A minibinder against a DUF2190 family protein

A lone arginine, set in a loop, is the only basic residue in the patch of strands and loops considered here. The patch belongs to a DUF2190 family protein, the target for a series of variants of a 71-residue minibinder.

Target sequence: MIRIGNERTGCSNLVLQVAAGQEIEQGTMVALNAEGYAVPAAKATDLVIAGVAQSYANNRQGADGAEVVSVRRGAFVMAADATIKETDLLKTAYMADAKTLTLTAEGSSPVGTILEVAVDGVTVQVGTMGMDITVNVPATPEV

Starting binder sequence: QSNLEYYYLYMQEALREGEPAAFNILLKPFARVAFGGDTSPPEAQRMLAAGEADRREALEMAREFMRRLAQ

Predicted complex (target, then binder):
């Protein structure tokens, strides 16, 4: 039975089909590419954050969807580049690579909301637009 | 219960947040799972086309598909 709108244990989990040629490490950010297949998060436009990998997946020699990866949305600690400072709480973080956040939106895709900035990592709410923040205005930059 | 339910909930979130690119990207894996990996059937193609033209309609099509499976 499907109960639309109800919160359920595990509703933030998603099993994704991995894109051809990709390898996903547990604990890294995972995005969907334009075809809806999972790839490691990267500094690129037109990726949709899906979550943080809860499993390892090796599709280096497979076609699209030959392997799957489980991902979870929620709060996770990631590395950050130098653009993120303690004053950037509640701002939108973007992908620098599969483990690293940046505030630089140009040429990248959003991850989620910064919840805490510490010396050893930045806590981000992965896949949320739901805090008291300005929703990003849609942009169509040429890449 | 299944990946369909999770894809649906994320599509619903994307629509509510005004994220049309995210909606359309999520609709693709929804359709693939719903139609057993082959989206060439007319219903699958209508669902994908609705995602470009009327995302509320696409979401309702996805919901109705899941409702039929539950029966």
């Amino acid at each position: 039975m499907i109960r639309i709108g109800n919160e359920r244990t595990g509703c933030s989990n998603l099993v994704l089909q991995v894109a051809a040629g990709q390898e996903i490490e547990q604990g890294t950010m995972v995005a969907l590419n334009a075809e809806g297949y999972a790839v490691p998060a990267a500094k690129a436009t037109d990726l949709v954050i899906a979550g943080v990998a809860q499993s390892y997946a090796n599709n280096r020699q497979g076609a699209d969807g030959a392997e799957v990866v489980s991902v979870r949305r929620g709060a996770f600690v990631m590395a950050a580049d130098a653009t993120i400072k303690e004053t950037d709480l509640l701002k939108t973080a973007y992908m620098a690579d599969a483990k690293t956040l940046t505030l630089t939106a140009e040429g990248s895709s959003p991850v989620g909301t910064i919840l805490e900035v510490a010396v050893d990592g930045v806590t981000v709410q992965v896949g949320t637009m739901g805090m008291d923040i300005t929703v990003n205005v849609p942009a169509t930059p040429e890449v | 219960q299944s990946n369909l339910e999770y894809y649906y909930l994320y599509m619903q979130e994307a629509l509510r947040e005004g994220e049309p690119a995210a909606f359309n990207i999520l609709l693709k894996p929804f359709a693939r799972v719903a139609f057993g990996g082959d989206t060439s059937p007319p219903e699958a193609q209508r669902m994908l086309a609705a995602g470009e033209a009327d995302r509320r309609e696409a979401l309702e099509m996805a919901r109705e598909f899941m409702r039929r499976l539950a029966q």

All structures and binding outcomes here were computed rather than measured. Each design was made from the best design so far, and its substitutions were carried forward only if it ranked higher. Residues belong to the binder unless assigned to the target.

Design 1. I25->S and R32->I altered helix 2 of the starting binder, which had no reliable placement on the target and hence no assignable contacts. The prediction for this pair was reduced binding. The variant could not be placed reliably either, leaving the loss unexplained.

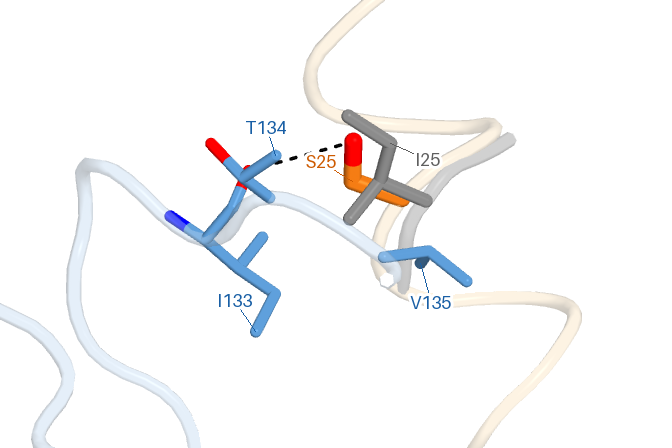
I25->S near target I133, T134 and V135, with the old binder laid onto the new pose, the old side chain gray, the new one orange and target residues blue. Here and below, any dashes link polar atoms that lie close in one sampled model; a bond that most other predictions lack is treated as absent in the text.

Design 2. Y7->L replaced an aromatic ring in helix 1, and K28->R exchanged basic residues in helix 2, both at positions with unknown partners. The variant was predicted to be a worse binder than the start. Its position remained uncertain, so no contact could account for the result.

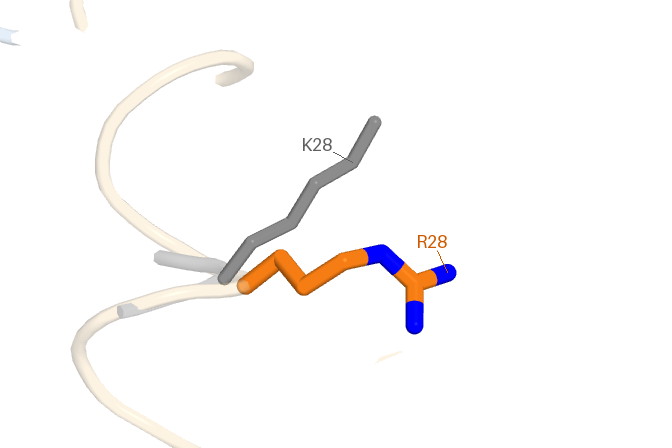
K28->R, with the old binder laid onto the new pose and no target residue close enough to draw.

Design 3. N3->R and I25->E put a charge into each of helices 1 and 2, again where no contacts could be assigned. The computed change in binding was a decrease. No dependable complex emerged to show why.

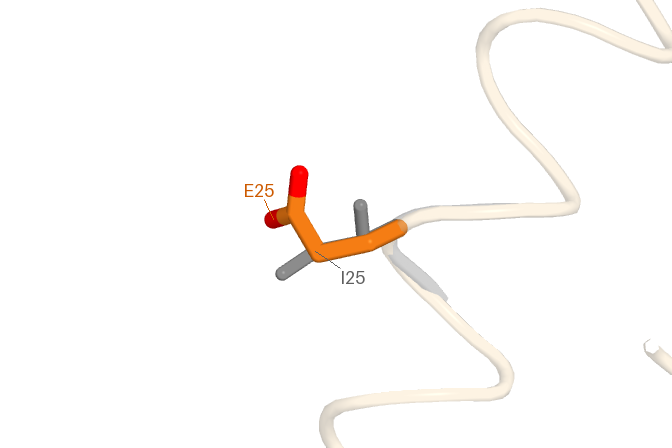
I25->E, with the old binder laid onto the new pose and no target residue within drawing range.

Design 4. K28->I and R32->K changed two basic residues of helix 2 whose partners were undefined. Predicted binding worsened. The arrangement on the target was still unresolved, and the start remained the best design so far.

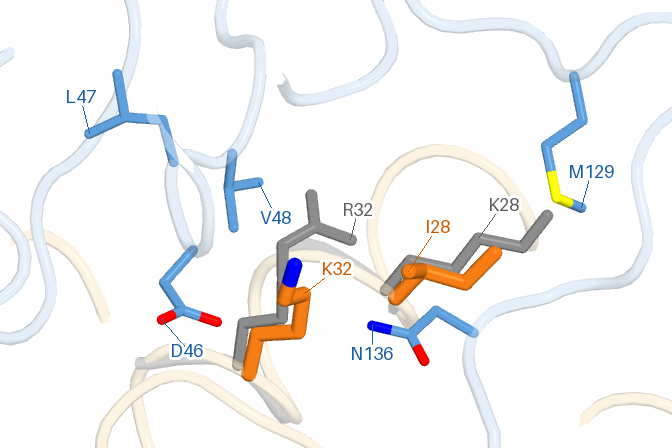
R32->K and K28->I near target D46, L47, V48, M129 and N136, with the old binder laid onto the new pose.

Design 5. Y7->M and Y10->L replaced tyrosines a turn apart on helix 1, neither with an established contact. When they were introduced, predicted binding improved greatly. The binder now took a well-defined position, with M7 against target L14 and L10 against target R73. Aliphatic side chains probably fitted the leucine and the arginine's hydrocarbon stem better than bulky phenol rings, although neither substitution was tested alone. Both were carried forward.

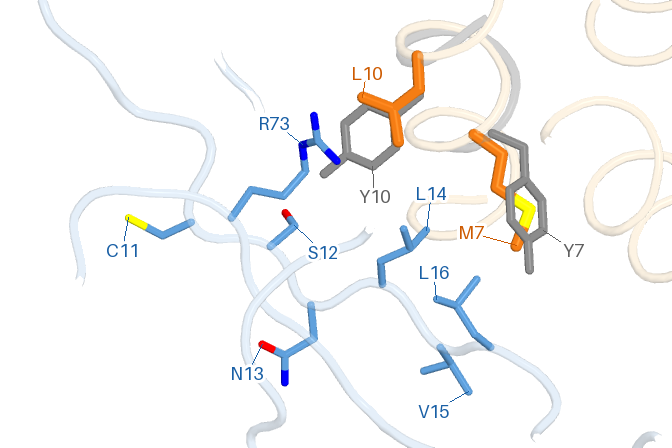
Y10->L and Y7->M beside target C11 to L16 and R73.

Design 6. I25->Q replaced an isoleucine nestled among target L32, N33, A34 and V48. K28->R replaced a lysine that hydrogen-bonded to the backbone of target A34 and lay against target E35. The prediction was reduced binding. R28 kept the lysine's contacts, while Q25 bonded to the backbone of target L32 and N33 and L26 took over the packing against that leucine. The new hydrogen bonds may not have repaid the cost of stripping water from an amide in a partly nonpolar site.

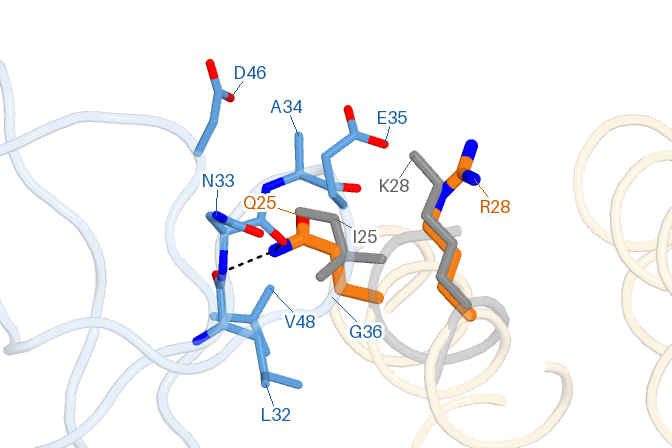
I25->Q and K28->R beside target L32 to G36, D46 and V48.

Design 7. Y6->W enlarged a ring resting on target S12, N13 and L14, and P29->S removed a proline lying against target G36. The variant was modelled as a far worse binder than design 5. It had no trustworthy placement. The indole may have been too large, or serine a poor replacement for proline's close fit against a glycine.

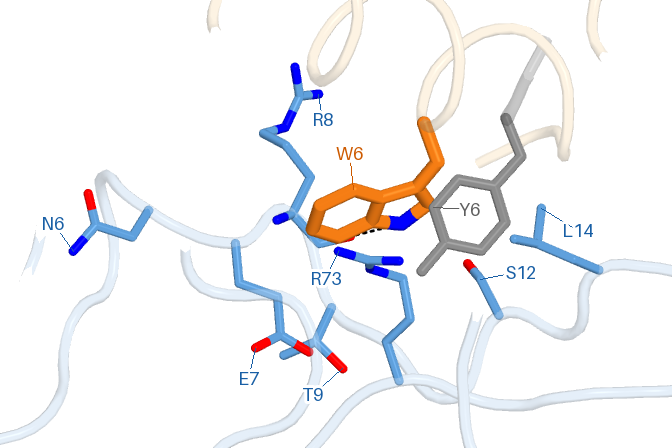
Y6->W with target N6 to T9, S12, L14 and R73.

Design 8. E13->L changed a residue that only grazed target G127. R32->Y removed an arginine that lay against target Y37 and hydrogen-bonded to target Q17 and the backbone of target E35 and G36. The computed change in binding was a large decrease. The complex became ill-defined, plausibly because tyrosine cannot reproduce the spread of hydrogen-bond donors on a guanidinium group, though E13->L may have contributed.

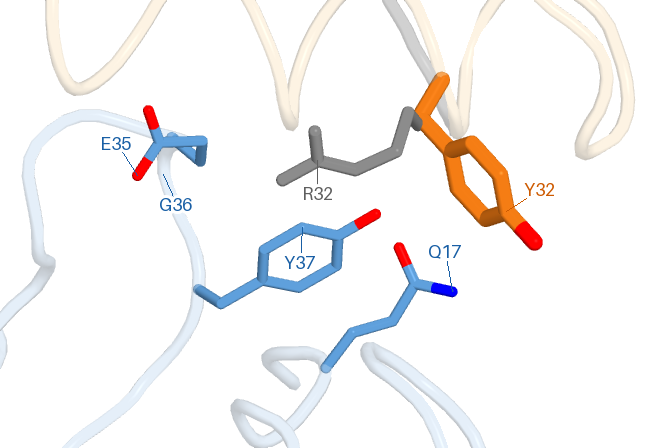
R32->Y beside target Q17, E35, G36 and Y37, with the variant laid onto the earlier design's pose.

Design 9. E19->D shortened a loop residue that brushed target M129, and I25->M altered the side chain seated among target L32, N33, A34 and V48. Predicted binding worsened sharply. No reliable arrangement remained. If the methionine was responsible, position 25 may need the compact, branched shape of isoleucine as well as its hydrophobicity.

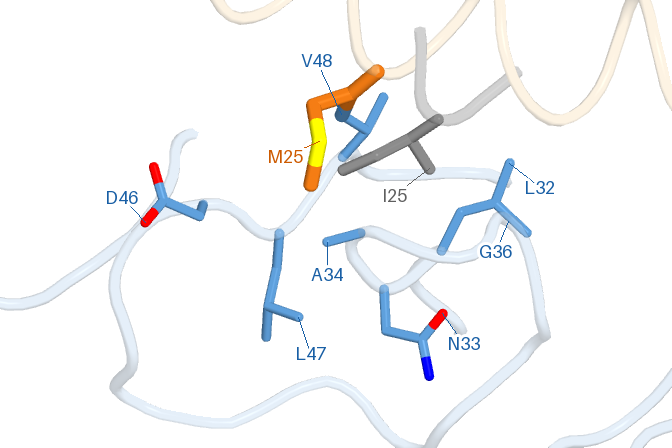
I25->M among target L32, N33, A34, G36 and D46 to V48.

Design 10. M7->L changed a side chain resting on target L14, and G37->N replaced a loop glycine that scarcely reached target Q17. When they were introduced into design 5, predicted binding improved. L7 kept the contact with target L14, N37 hydrogen-bonded to target Q17, and E13 settled against target M129. The added bond to the glutamine's amide could explain the gain, as could the lower flexibility of leucine. Both substitutions were carried forward, making this the best design so far.

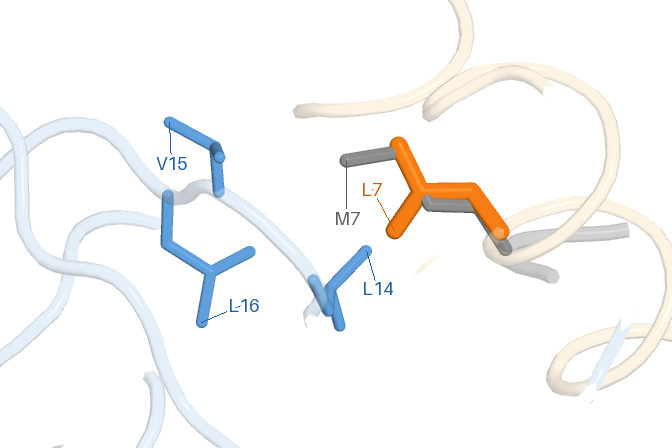
M7->L beside target L14, V15 and L16.

Design 11. Q1->Y changed a terminal residue with no lasting target contact, and P29->T replaced the proline against target G36. The prediction was greatly reduced binding. The binder shifted, with Y1 skimming target C11 and T29 meeting target L32 and bonding to the backbone of target G36. N3 and L26 gained packing against target L14 and V48, respectively, but Y6 left target N13, A22 left target V48, and R32 lost its bond to target Q17. The new contacts apparently did not make up for the old.

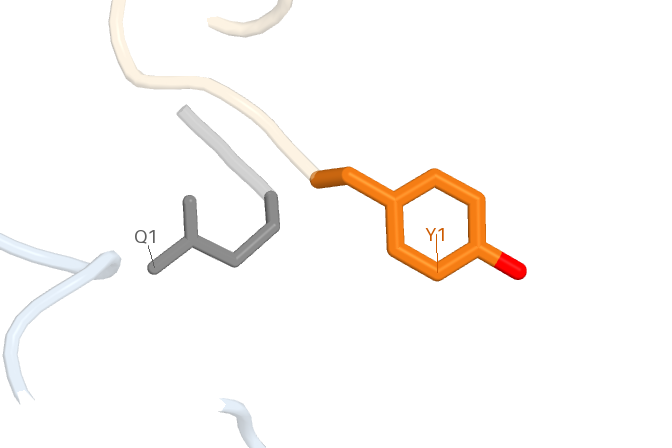
Q1->Y, with the old binder laid onto the new pose and no target residue near enough to appear.

Design 12. I25->Y and L26->F placed rings where isoleucine met target L32, N33, A34 and V48 and leucine just reached target L32. The variant was predicted to be a far worse binder than design 10. It could not be positioned with confidence, perhaps because the adjacent rings crowded helix 2 away from the target.

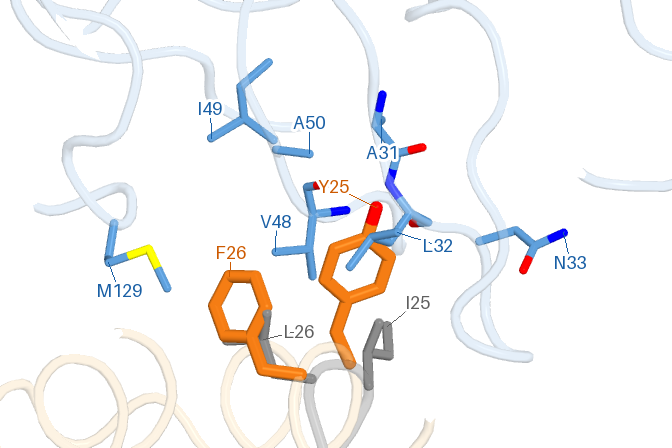
I25->Y and L26->F near target L32, N33, V48 and M129, with the variant laid onto the earlier design's pose.

Design 13. L10->F enlarged the residue against target R73, and N37->G removed the amide bonded to target Q17. The computed change in binding was a large decrease. F10 touched target L14 and R73, while Y6 lost both, and G37 held no steady contact. The new ring seems to have competed with Y6 for the same surface, but its effect could not be separated from that of the lost hydrogen bond.

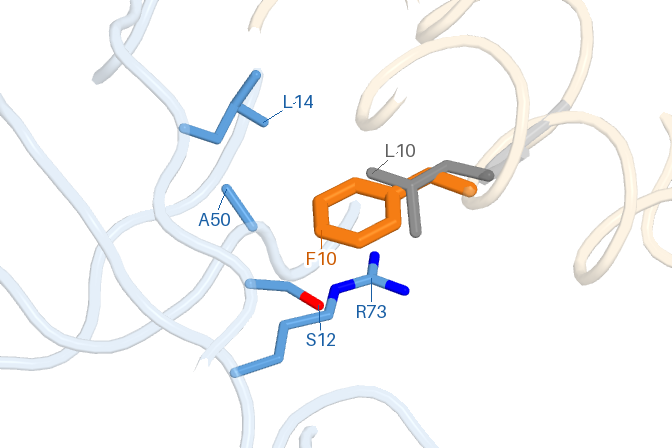
L10->F beside target S12, L14, A50 and R73.

Design 14. N3->R replaced an asparagine that touched target V15 and bonded to its backbone. Y6->F took the hydroxyl from the ring lying across target N13, L14 and R73. Predicted binding worsened greatly, and the binder's position became uncertain. A short amide probably suited the strand's backbone better than a long, charged side chain, though the missing hydroxyl may also have mattered.

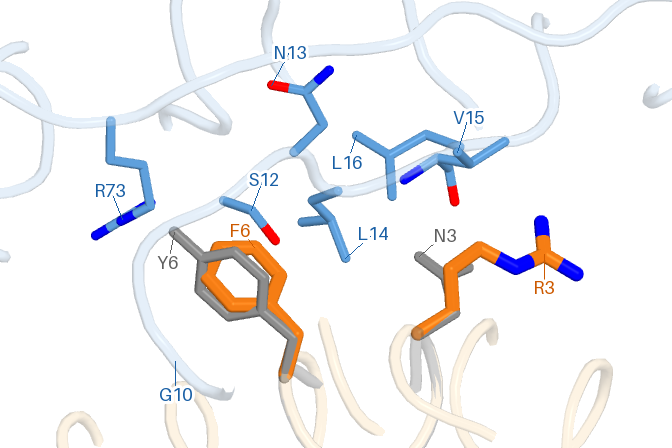
Y6->F and N3->R near target S12 to L16 and R73, with the variant laid onto the earlier design's pose.

Design 15. L26->V shortened a residue in glancing contact with target L32, and K28->R replaced the lysine engaging target A34 and E35. When they were introduced, predicted binding was much weakened. No dependable complex was obtained. Arginine had preserved the lysine's contacts in design 6, so valine's poor helix-forming tendency is a possible cause, but the contacts did not settle the matter.

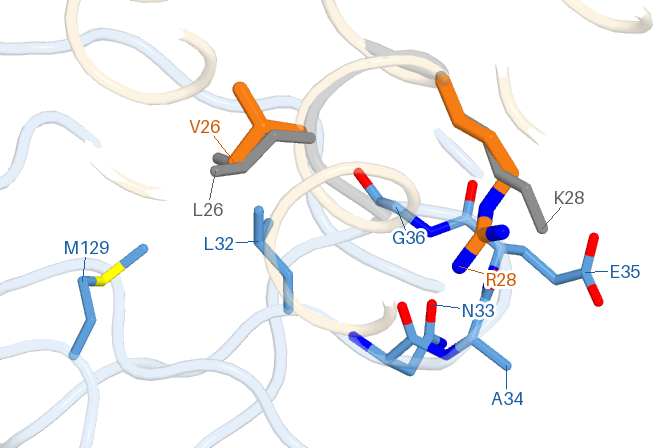
K28->R and L26->V near target L32 to G36 and M129, with the variant laid onto the earlier design's pose.

Design 16. I25->Q put an amide in place of the isoleucine among target L32, N33, A34 and V48, while L26->F enlarged its neighbour at the fringe of target L32. The prediction was greatly reduced binding. Unlike design 6, which also carried Q25, this variant had no well-defined placement. Extra bulk at position 26 may have compounded the loss of nonpolar packing.

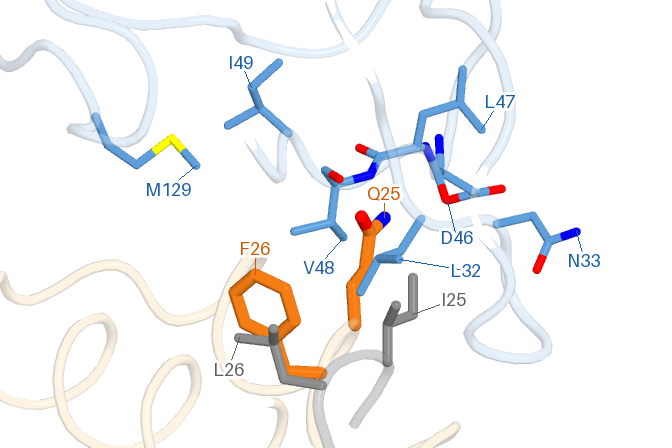
I25->Q and L26->F with target L32, N33, D46 to I49 and M129.

Design 17. Y6->W enlarged the ring on target N13, L14 and R73, and N37->T replaced the asparagine bonded to target Q17. The variant was modelled as a far worse binder than the best design so far. W6 lay against target C11 instead, and T37 only brushed target Q17. The indole probably did not fit the tyrosine's place, and threonine may have lacked the reach for the hydrogen bond.

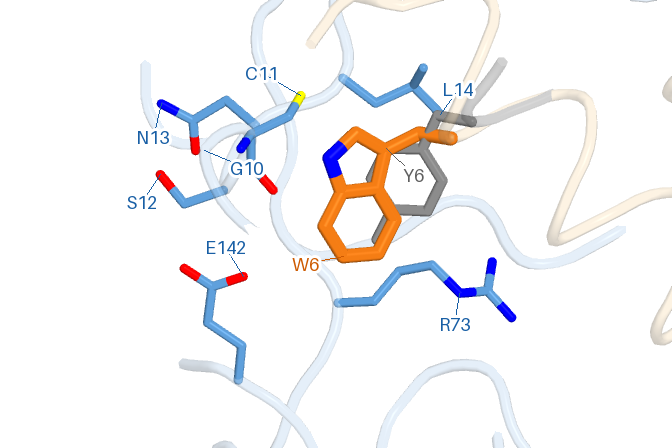
Y6->W with target G10 to L14, R73 and E142.

Design 10 was the best overall. It differed from the start by Y7->L, Y10->L and G37->N, and was predicted to bind far better, through a confidently modelled interface.

Final binder sequence: QSNLEYLYLLMQEALREGEPAAFNILLKPFARVAFGNDTSPPEAQRMLAAGEADRREALEMAREFMRRLAQ

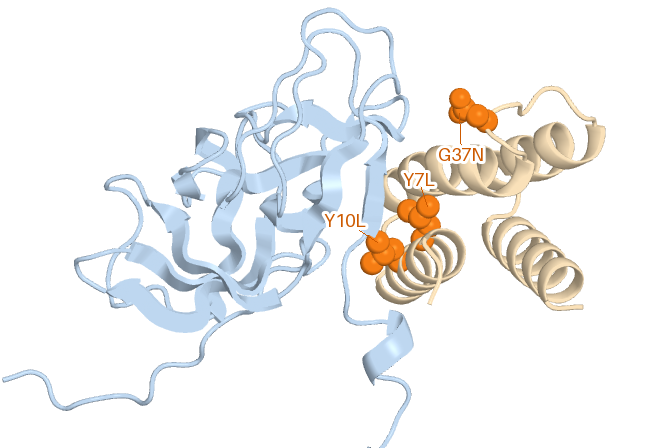
The whole final complex, with the target pale blue, the binder pale orange and side chains that differ from the start as orange spheres.

The predictions favored two closely fitted helices supported by hydrogen bonds. On helix 1, they favored a short amide at position 3 for the backbone of target V15, tyrosine at 6 across target N13, L14 and R73, and aliphatic residues at 7 and 10 for target L14 and R73. On helix 2, they favored compact nonpolar side chains: A22 against target V48, I25 among target L32, N33, A34 and V48, and P29 against target G36. Hydrogen-bond donors completed the fit, with K28 and R32 reaching the backbone of target A34 to G36, and R32 and the loop residue N37 engaging target Q17.

Because substitutions came in pairs, these preferences for single positions remain inferences. The predictions argued against aromatic rings at 7, 10 and 26, other rings in place of Y6, polar, unbranched or aromatic replacements for I25, small hydroxyl-bearing residues in place of P29, and loss of the hydrogen-bonding side chains N3, R32 and N37.